Binding an ADF-H domain: a mutant-by-mutant reading of one minibinder

The target is an ADF-H domain-containing protein from Mesangiospermae, the large group that holds most flowering plants, and the chain used here may be one domain of it: MANSASGLAVNDECKFKFQELKTRRGFRFIVFKIDDKAMEIKVERLGQTAEGYEDFAATLPADECRYAVYDLDFVTDENCQKSKIFFFSLVHG
The binder is a minibinder of 86 residues, and it starts from this sequence: MIKILRKESRDMILKIDGKEIKVNDTLYIVEIDGKKYAVEVPDVKVGKKSLTMIHIEEDVENNSGFDGDDEWIKELAIHVLKKRVN

Backbone model:
């Protein structure tokens, strides 16, 4: 669950799409939204592999919370190419 | 309960999408229910928005990140609890 205290359900699409991103690198990112009426976390947007960090940023609302995962390709100070999946939490404040 | 065993911050440069981005990266070693995790929290701005980025490795001896089918639920909960600790 997204919140252990809230009892929010996780829509099956979230699990399936996250697995596709994790195992096949089929998406650049996934944006998740909490559907308060259904009390569940749902997929809001699937980022295509050709999209980048600016495309991801453009999808985020100014006044609402979101969660996301992003398959981030980056190069470190030591010139090492790395790929990591980061969890994002957007908190308005 | 989250127990912070180690906290270190450093400035670093990451190349993302061909651009160099300066970040202040904070590394935590935390213990949750007897298991140790390495948690990286790079402080990044996206436009005017501030985002919390988290990479979690379960068991610092295994470089596993989001292992398992339901680990992302656990990590989401860890993320929420961590904000409450700070």
């Amino acid at each position: 669950m997204a919140n252990s205290a809230s009892g929010l359900a996780v829509n099956d699409e979230c699990k399936f799409k996250f697995q596709e991103l994790k195992t096949r690198r089929g998406f650049r990112f996934i944006v998740f939204k909490i559907d308060d009426k259904a009390m569940e976390i749902k997929v809001e947007r699937l980022g295509q592999t050709a999209e980048g960090y600016e495309d991801f940023a453009a999808t985020l609302p100014a006044d609402e919370c979101r969660y996301a995962v992003y398959d981030l390709d980056f190069v470190t100070d030591e010139n090492c190419q790395k790929s990591k999946i980061f969890f994002f939490s957007l908190v308005h404040g | 309960m989250i127990k912070i065993l180690r906290k270190e911050s450093r400035d670093m440069i990451l190349k993302i999408d061909g651009k160099e981005i300066k970040v202040n990266d904070t590394l935590y070693i935390v213990e949750i229910d007897g298991k140790k995790y390495a948690v990286e929290v790079p402080d990044v701005k996206v436009g005017k928005k501030s985002l919390t980025m988290i990479h979690i490795e379960e068991d610092v001896e295994n470089n596993s990140g989001f292992d398992g089918d339901d680990e992302w639920i656990k990590e989401l909960a860890i993320h929420v609890l961590k904000k409450r600790v700070n």

ADF-H domains are best known as actin-binding folds. The structures here are computed, and each change in binding is a structure model's estimate of the interface, not a laboratory result.

The site mixes strands, helices and loops. Two stretches of target strand, Leu72 to Thr76 and Lys84 to Leu90, offer exposed backbone and greasy side chains, notably Phe74, Phe86, Phe87 and Phe88. Around them lie Val10, Cys14, Lys15, Phe18 and Lys22, a patch with Tyr53 and Glu54, and a loop at Leu60 to Ala62. In the starting model, the binder's strand 1 runs beside the target's Val75, its strand 4 pairs with Phe87 and Ser89, and its long C-terminal loop reaches Val10, Cys14 and Phe87. Each mutant below is compared with the current lead, the best design so far.

Following valine in place of Lys15, leucine in place of Asp17 and aspartate in place of Trp72, this binder is predicted to bind the target far less tightly. In the starting design, Lys15 on strand 1 pairs backbone to backbone with the target's Val75, Asp17 in the next loop hydrogen-bonds through its side chain to the backbone of Tyr53, and Trp72 lies against Val10, Cys14 and Lys15. The mutant settles into no trustworthy arrangement, so its new contacts can't be read. One likely factor is that leucine can't make Asp17's hydrogen bond, but the three swaps can't be separated. The starting design stays the lead.

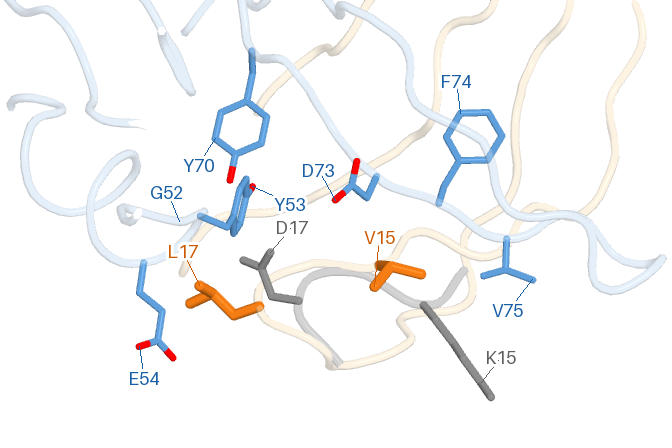
Valine in place of the binder's Lys15 and leucine in place of its Asp17, near the target's Tyr53, Tyr70, Phe74 and Val75; the old side chain is gray, the new one orange and the target's residues blue. The close-ups each come from a single predicted structure, whose polar contacts are dashed; the description keeps to bonds found in a majority of the models.

Glycine in place of Lys15 with leucine in place of Ile73 is worth a look, because it doesn't move predicted binding to any real degree. Glycine 15 keeps the backbone pairing with the target's Val75, and residue 73, in the C-terminal loop, has no steady target contact before or after. The likely reading is that residue 15 serves mainly through its backbone, which glycine also has. The lead is unchanged.

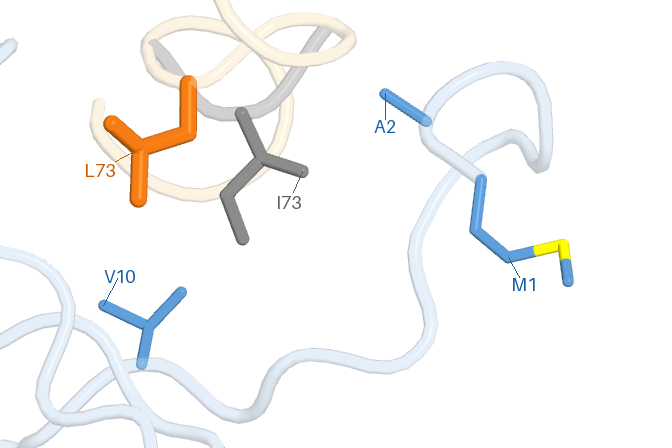
Leucine in place of the binder's Ile73, with the target's Met1, Ala2 and Val10.

Here's my read on alanine in place of Leu51, alanine in place of Gly68 and leucine in place of Ile78: probably a gain in predicted affinity. Leu51, on strand 4, packs against the target's Leu60, Phe88 and Leu90, while alanine keeps only Leu90. Residue 68 goes from grazing Gln19 and Lys22 to no steady contact, and residue 78 has none either way. Strand 1 also shifts, with Lys15 now pairing with Asp73 rather than Val75. Fewer side-chain contacts don't explain a gain, and the credit can't be divided. All three swaps carry forward in the new lead.

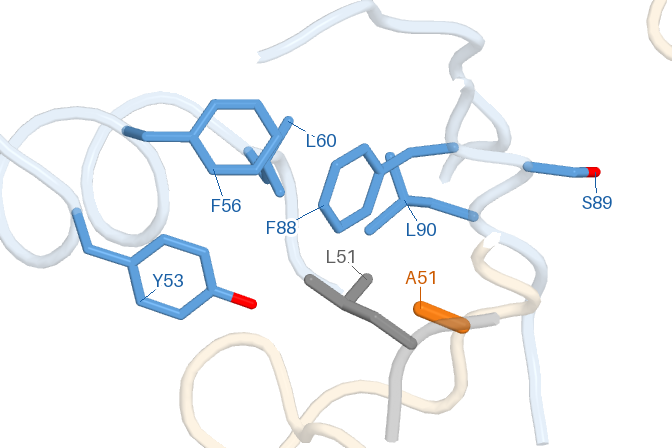
Alanine in place of the binder's Leu51, beside the target's Leu60, Phe88 and Leu90.

It would seem that histidine in place of Asp17, isoleucine in place of Met53, tryptophan in place of Ile54 and histidine in place of Asp70 leaves predicted affinity for the target much lower. In the lead, Asp17 hydrogen-bonds to the backbone of the target's Tyr53 and Glu54, though its charge sits close to Glu54's own. Met53 covers Leu72, Phe86 and Phe88, Ile54 pairs through its backbone with Phe87, and Asp70 just grazes Phe18 and Gln19. The mutant has no reliable pose to compare. Tryptophan is far larger than isoleucine, so crowding on strand 4 is one possible cause among four swaps. The lead stands.

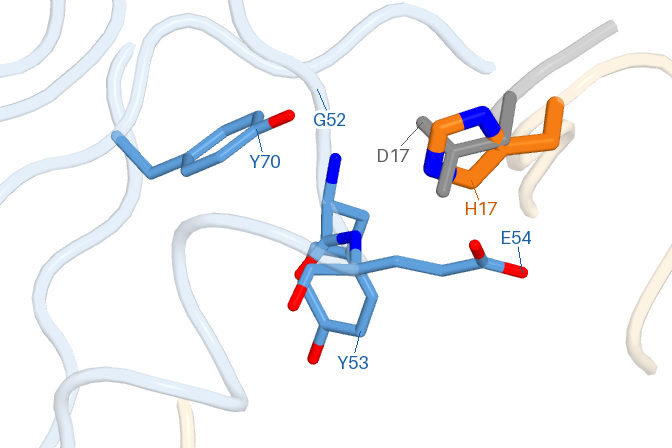
Histidine in place of the binder's Asp17, near the target's Gly52, Tyr53, Glu54 and Tyr70.

With phenylalanine in place of Ile54, phenylalanine in place of Trp72 and aspartate in place of Glu75, this binder is expected to grip the target worse. Phenylalanine 54 keeps the backbone pairing with the target's Phe87 and adds packing there, and Asp75 gains a hydrogen bond to the backbone of Ala5. Trp72, however, had covered Val10, Cys14, Lys15 and Phe32, and phenylalanine holds none of them steadily. The smaller ring may simply not fill that space, though the swaps came together. This mutant is set aside.

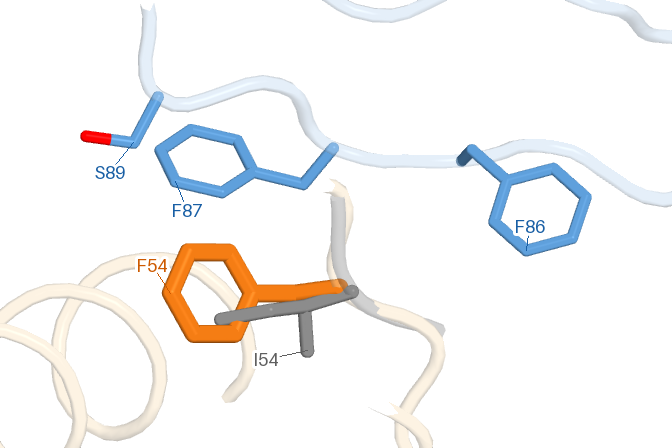
Phenylalanine in place of the binder's Ile54, against the target's Phe86, Phe87 and Ser89.

After aspartate in place of Glu75 and leucine in place of Val80, the binder is predicted to show near parity in affinity with the current lead. Both positions lie in the C-terminal loop. Glu75 only grazes the target's Ala5, and Asp75 only grazes Phe87. Val80 packs on Ser89, whereas leucine merely comes near Asn3. Both swaps keep the character of the side chain, acidic for acidic and greasy for greasy, which may be why little changes. The lead stays as it was.

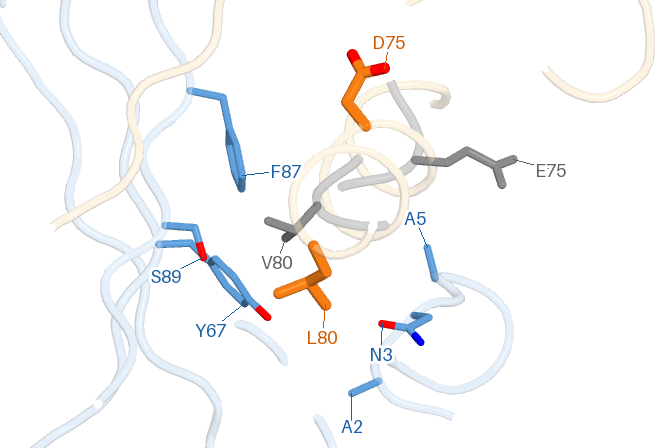
Aspartate in place of the binder's Glu75 and leucine in place of its Val80, with the target's Ala5, Phe87 and Ser89.

Following glycine in place of Lys48, proline in place of Ser50, tyrosine in place of His55 and glutamine in place of Ala77, this binder is predicted to bind the target more tightly. On strand 4, Tyr55 keeps His55's contacts with the target's Lys84 and Phe86 but gives up a hydrogen bond to the backbone of Ile85. Gln77 stays on Phe87, as alanine did. Residue 48 touches nothing steadily in either design, and proline drops Ser50's light contacts with Ser89, Leu90 and Val91. Nearby, Lys49 picks up His92. Tyrosine's larger aromatic surface may suit Phe86, but no swap here is tested alone. All four join the lead.

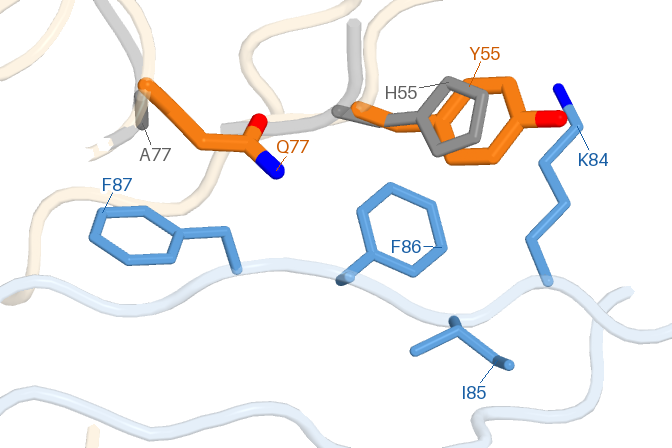
Tyrosine in place of the binder's His55 and glutamine in place of its Ala77, near the target's Lys84, Phe86 and Phe87.

Glutamate in place of Asp17, phenylalanine in place of Ile54, aspartate in place of Tyr55 and glutamine in place of Trp72 is worth a look, because it impairs predicted binding to the target. On paper there are gains: Glu17 keeps its hold on Tyr53 and adds a hydrogen bond to Tyr70, and Asp55 forms a salt bridge with the target's Lys84. But the whole pose shifts, Pro42 leaves Phe86, and Gln72 loses every steady contact Trp72 had. Polar glutamine is probably a poor stand-in for a broad aromatic ring, though it isn't isolated here. The lead is kept.

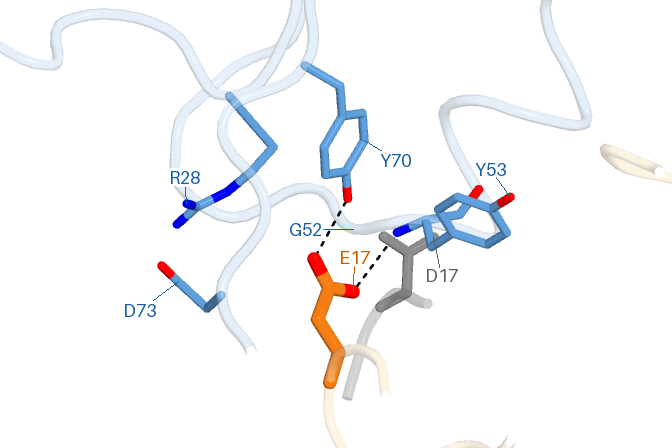
Glutamate in place of the binder's Asp17, with the old binder laid onto the new pose, near the target's Gly52, Tyr53, Tyr70 and Asp73.

Here's my read on serine in place of Glu20, glycine in place of Ala51, glutamine in place of Asp69 and asparagine in place of Gln77: probably a loss in predicted affinity. Glu20 and Asp69 only graze the target's Val75 and Gln19, and their replacements hold nothing steadily. Asn77 still packs on Phe87. Glycine 51 stays lightly near Phe88, Ser89 and Leu90, but the neighboring Val46 leaves Leu90. Glycine has no side chain to bury, which may cost something, though four swaps share the result. None is adopted.

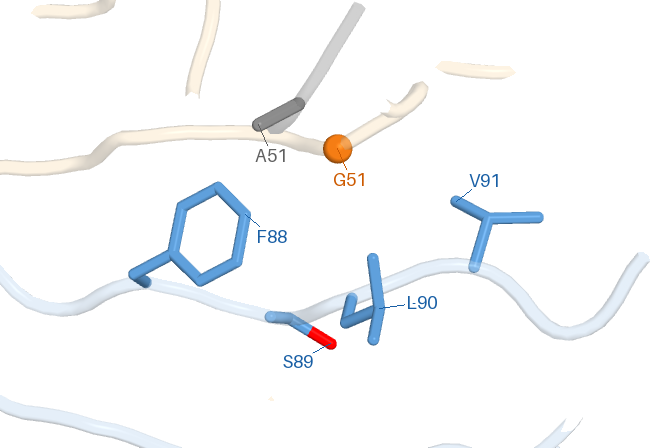
Glycine in place of the binder's Ala51, near the target's Phe88, Ser89, Leu90 and Val91.

It would seem that glutamate in place of Asp17 and threonine in place of Ala51 leaves predicted affinity for the target lower. Glu17 again keeps its bond to the backbone of Tyr53 and gains one to Tyr70, and Thr51 packs on the target's Leu90. Elsewhere, Lys15 loses its backbone pairing with Asp73 and Val46 loses Leu90. The contacts at the two swapped positions don't account for the drop, so extra bonds on a list don't guarantee a better design. The lead holds.

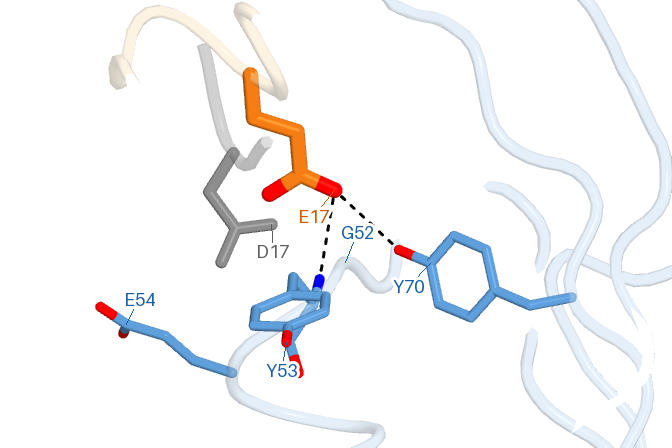
Glutamate in place of the binder's Asp17, near the target's Gly52, Tyr53, Glu54 and Tyr70.

With tryptophan in place of Leu14 and isoleucine in place of Leu76, this binder is predicted to grip the target much better. Leu14, on strand 1, only grazes the target's Asp73 and Phe74, while Trp14 packs on Leu72, Phe74 and Phe86. Ile76, in the C-terminal loop, keeps Tyr67 and Phe87 and adds Ile41. Strand 1 resettles too: Arg10 forms a salt bridge with Glu78, Met12 packs on Thr76, and Ile13 pairs with Asp77. A large aromatic side chain likely suits this greasy patch, but the two swaps share the credit. Both carry forward.

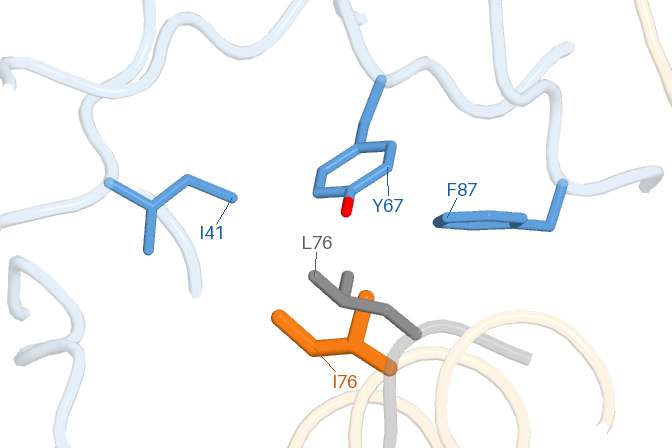
Isoleucine in place of the binder's Leu76, against the target's Ile41, Tyr67 and Phe87.

After leucine in place of Trp14, valine in place of Lys49, phenylalanine in place of Ile54 and tyrosine in place of Trp72, the binder is predicted to show a large loss in affinity relative to the current lead. The lead has Trp14 on Leu72, Phe74 and Phe86, and Lys49 hydrogen-bonding through its side chain to the backbone of the target's Pro61 and Ala62. Ile54 sits on Phe87, and Trp72 on Val10, Cys14, Lys15 and Phe32. The model gives no dependable pose for the mutant. Losing aromatic surface at 14 and a hydrogen-bonding group at 49 probably both matter, in unknown proportion. The lead remains.

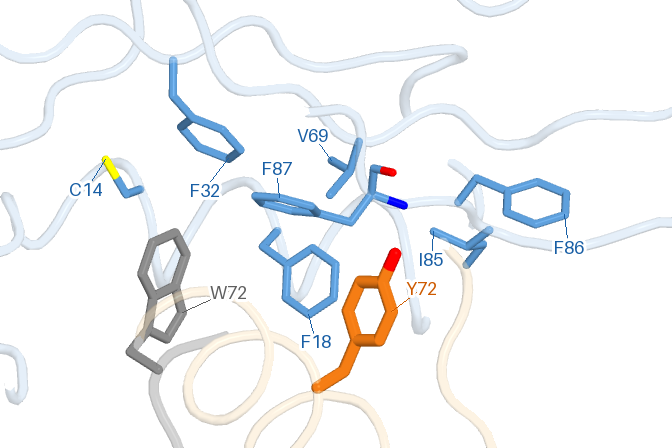
Tyrosine in place of the binder's Trp72, laid onto the earlier design's pose, near the target's Cys14, Phe18, Phe32 and Phe87.

Following phenylalanine in place of Pro42, valine in place of Lys49, histidine in place of Tyr55 and serine in place of Asp67, this binder is predicted to bind the target less tightly. Phenylalanine 42, on strand 3, still packs on the target's Phe86. Valine 49 only brushes Pro61, and His55 gains a hydrogen bond to Lys84 but leaves Phe86. Serine 67 just grazes Lys22. Valine's side chain can't hydrogen-bond, so losing Lys49's bonds is a plausible part of the drop. The lead is unchanged.

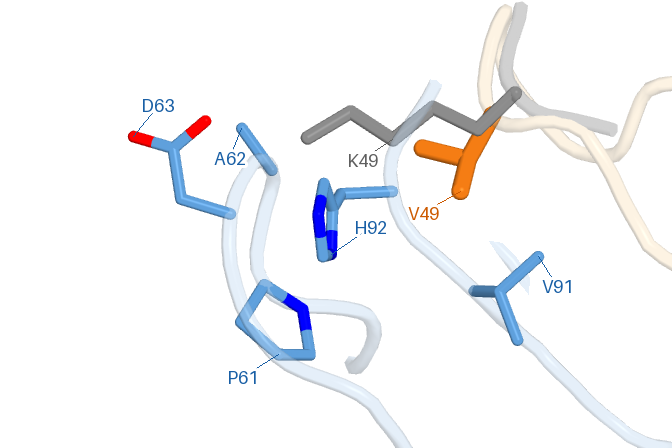
Valine in place of the binder's Lys49, near the target's Pro61, Ala62 and His92.

Leucine in place of Trp14 with histidine in place of Ile54 is worth a look, because it strongly impairs predicted binding to the target. Leucine 14 keeps Leu72 but loses Phe74 and Phe86. Histidine 54 keeps the backbone pairing with the target's Phe87 but not the packing. Strand 1 also gives up Arg10's salt bridge with Glu78. Both swaps trade away greasy contact, which is the likely reason, though not one that separates them. The lead stays.

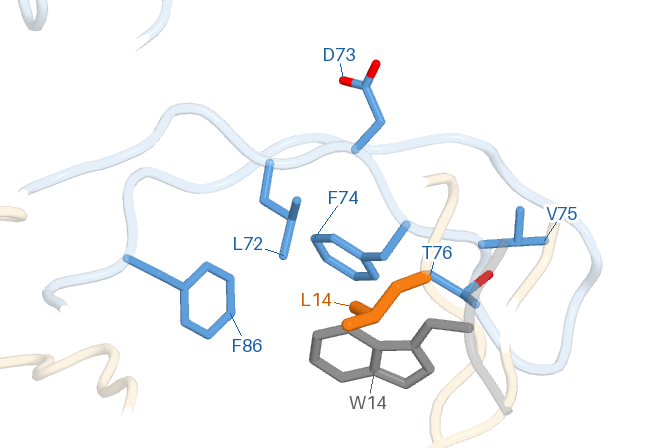
Leucine in place of the binder's Trp14, near the target's Leu72, Phe74 and Phe86.

Here's my read on leucine in place of Trp14, isoleucine in place of Thr52, methionine in place of Ile54 and leucine in place of Val85: probably a loss in predicted affinity. Isoleucine 52 keeps the backbone pairing with the target's Ser89, Met54 keeps both its pairing and its packing with Phe87, and residue 85 touches nothing steadily in either design. The clear change is at 14, where leucine only skims Leu72, Asp73 and Phe74. Its smaller surface is the likeliest culprit, but not a proven one. The lead is retained.

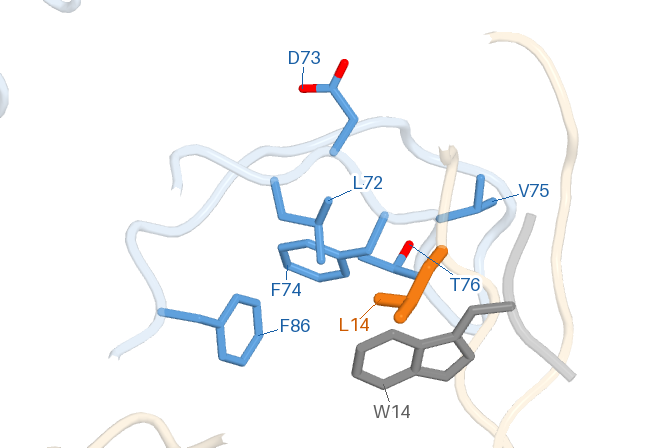
Leucine in place of the binder's Trp14, with the target's Leu72, Asp73, Phe74 and Phe86.

It would seem that phenylalanine in place of Lys15 and arginine in place of Thr52 leaves predicted affinity for the target lower. Both residues keep their backbone pairings, 15 with the target's Val75 and 52 with Ser89, and Phe15 even adds packing on Val75. The contacts don't explain the drop, and neither swap is tested alone. The lead stands.

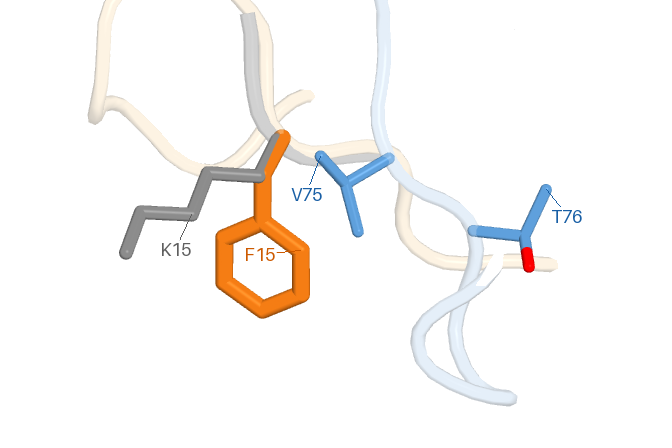
Phenylalanine in place of the binder's Lys15, near the target's Val75 and Thr76.

With lysine in place of Gln77 and isoleucine in place of Val80, this binder is predicted to grip the target worse. Lysine 77 still packs on the target's Phe87, and Ile80 still packs on Tyr67 and Ser89. The losses lie elsewhere in the loop: Asp70 gives up its salt bridge with Lys22 and its contact with Phe18, and Ile76 leaves Phe87. Losing that charge pairing may contribute, though what triggers it is unclear. Neither swap is kept.

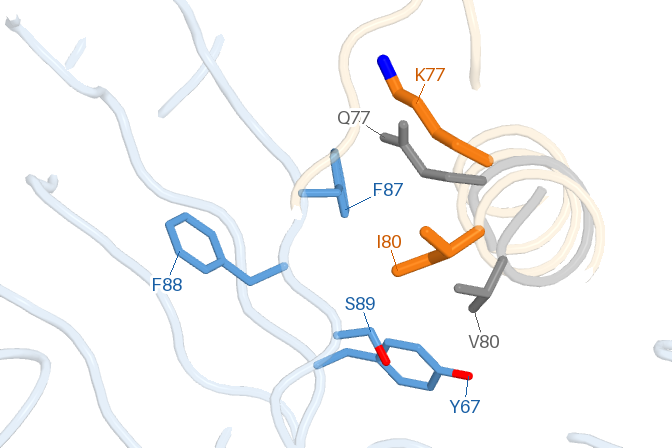
Isoleucine in place of the binder's Val80 and lysine in place of its Gln77, near the target's Tyr67, Phe87 and Ser89.

After leucine in place of Trp14, phenylalanine in place of Pro42, phenylalanine in place of Ile54 and tyrosine in place of Trp72, the binder is predicted to show a loss in affinity relative to the current lead. Leucine 14 rests on the target's Phe74 and Thr76 but misses Leu72 and Phe86, and Tyr72 holds nothing steadily. Phenylalanines 42 and 54 keep the contacts of the residues they replace. The shared theme is probably lost aromatic cover at 14 and 72. The lead is not replaced.

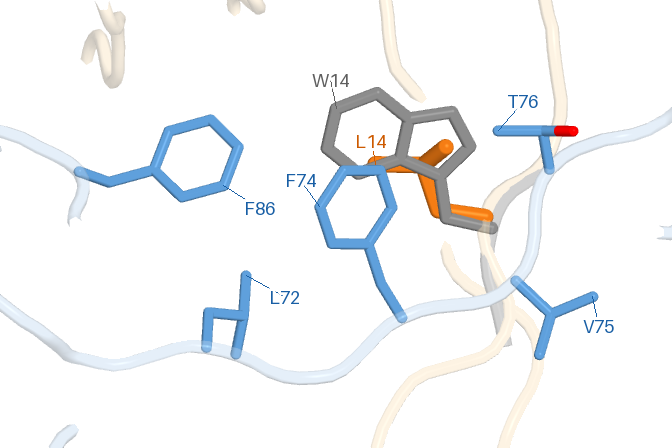
Leucine in place of the binder's Trp14, near the target's Leu72, Phe74, Thr76 and Phe86.

The best design overall is therefore the one carrying tryptophan at 14 and isoleucine at 76 on top of the earlier gains, and it is predicted to bind far better than the start: MIKILRKESRDMIWKIDGKEIKVNDTLYIVEIDGKKYAVEVPDVKVGGKPATMIYIEEDVENNSGFDADDEWIKEIQLHVLKKRVN

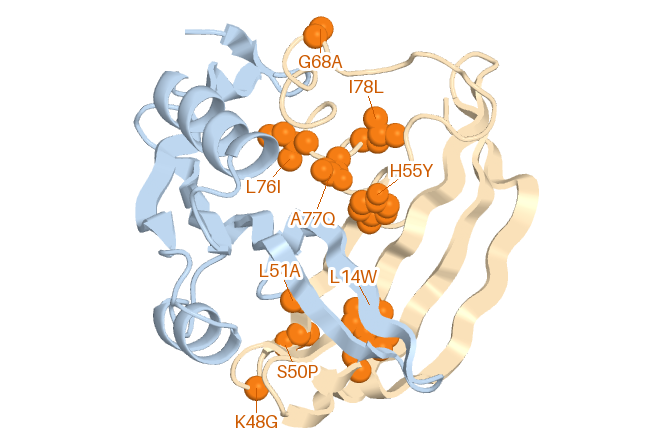
The whole complex, with the target in pale blue, the binder in pale orange and the side chains that differ from the start as orange spheres.

What does this target want from a binder? The predictions favor a large aromatic side chain at 14, over the target's Leu72, Phe74 and Phe86. Every mutant that returns leucine there is predicted to be worse, though always alongside other swaps. They also favor tryptophan at 72, against Val10, Cys14, Lys15 and Phe32: aspartate, phenylalanine, glutamine and tyrosine all appear only in weaker mutants, again never alone.

On strand 4, backbone pairing with Phe87 and Ser89 is the frame. Isoleucine at 54 is the safest choice seen, since tryptophan, phenylalanine, histidine and methionine all come with losses. Alanine at 51 fares better in its groups than leucine, glycine or threonine do in theirs. Tyrosine at 55 suits Lys84 and Phe86, and Lys49 is worth keeping for its hydrogen bonds to the loop at Pro61 and Ala62.

At 17, aspartate is favored for its bond to the backbone of Tyr53; even glutamate, which keeps that bond, appears only in weaker mutants. Position 15 works largely through its backbone and tolerates glycine, but that is no license for any side chain, as the valine and phenylalanine mutants suggest. In the C-terminal loop, a greasy residue at 76 fits Ile41, Tyr67 and Phe87, and an acid at 70 can pair with Lys22.

What to avoid, then, is shrinking or polarizing the side chains that cover the greasy patches, and trusting a new hydrogen bond or salt bridge to make up for a pose that has shifted.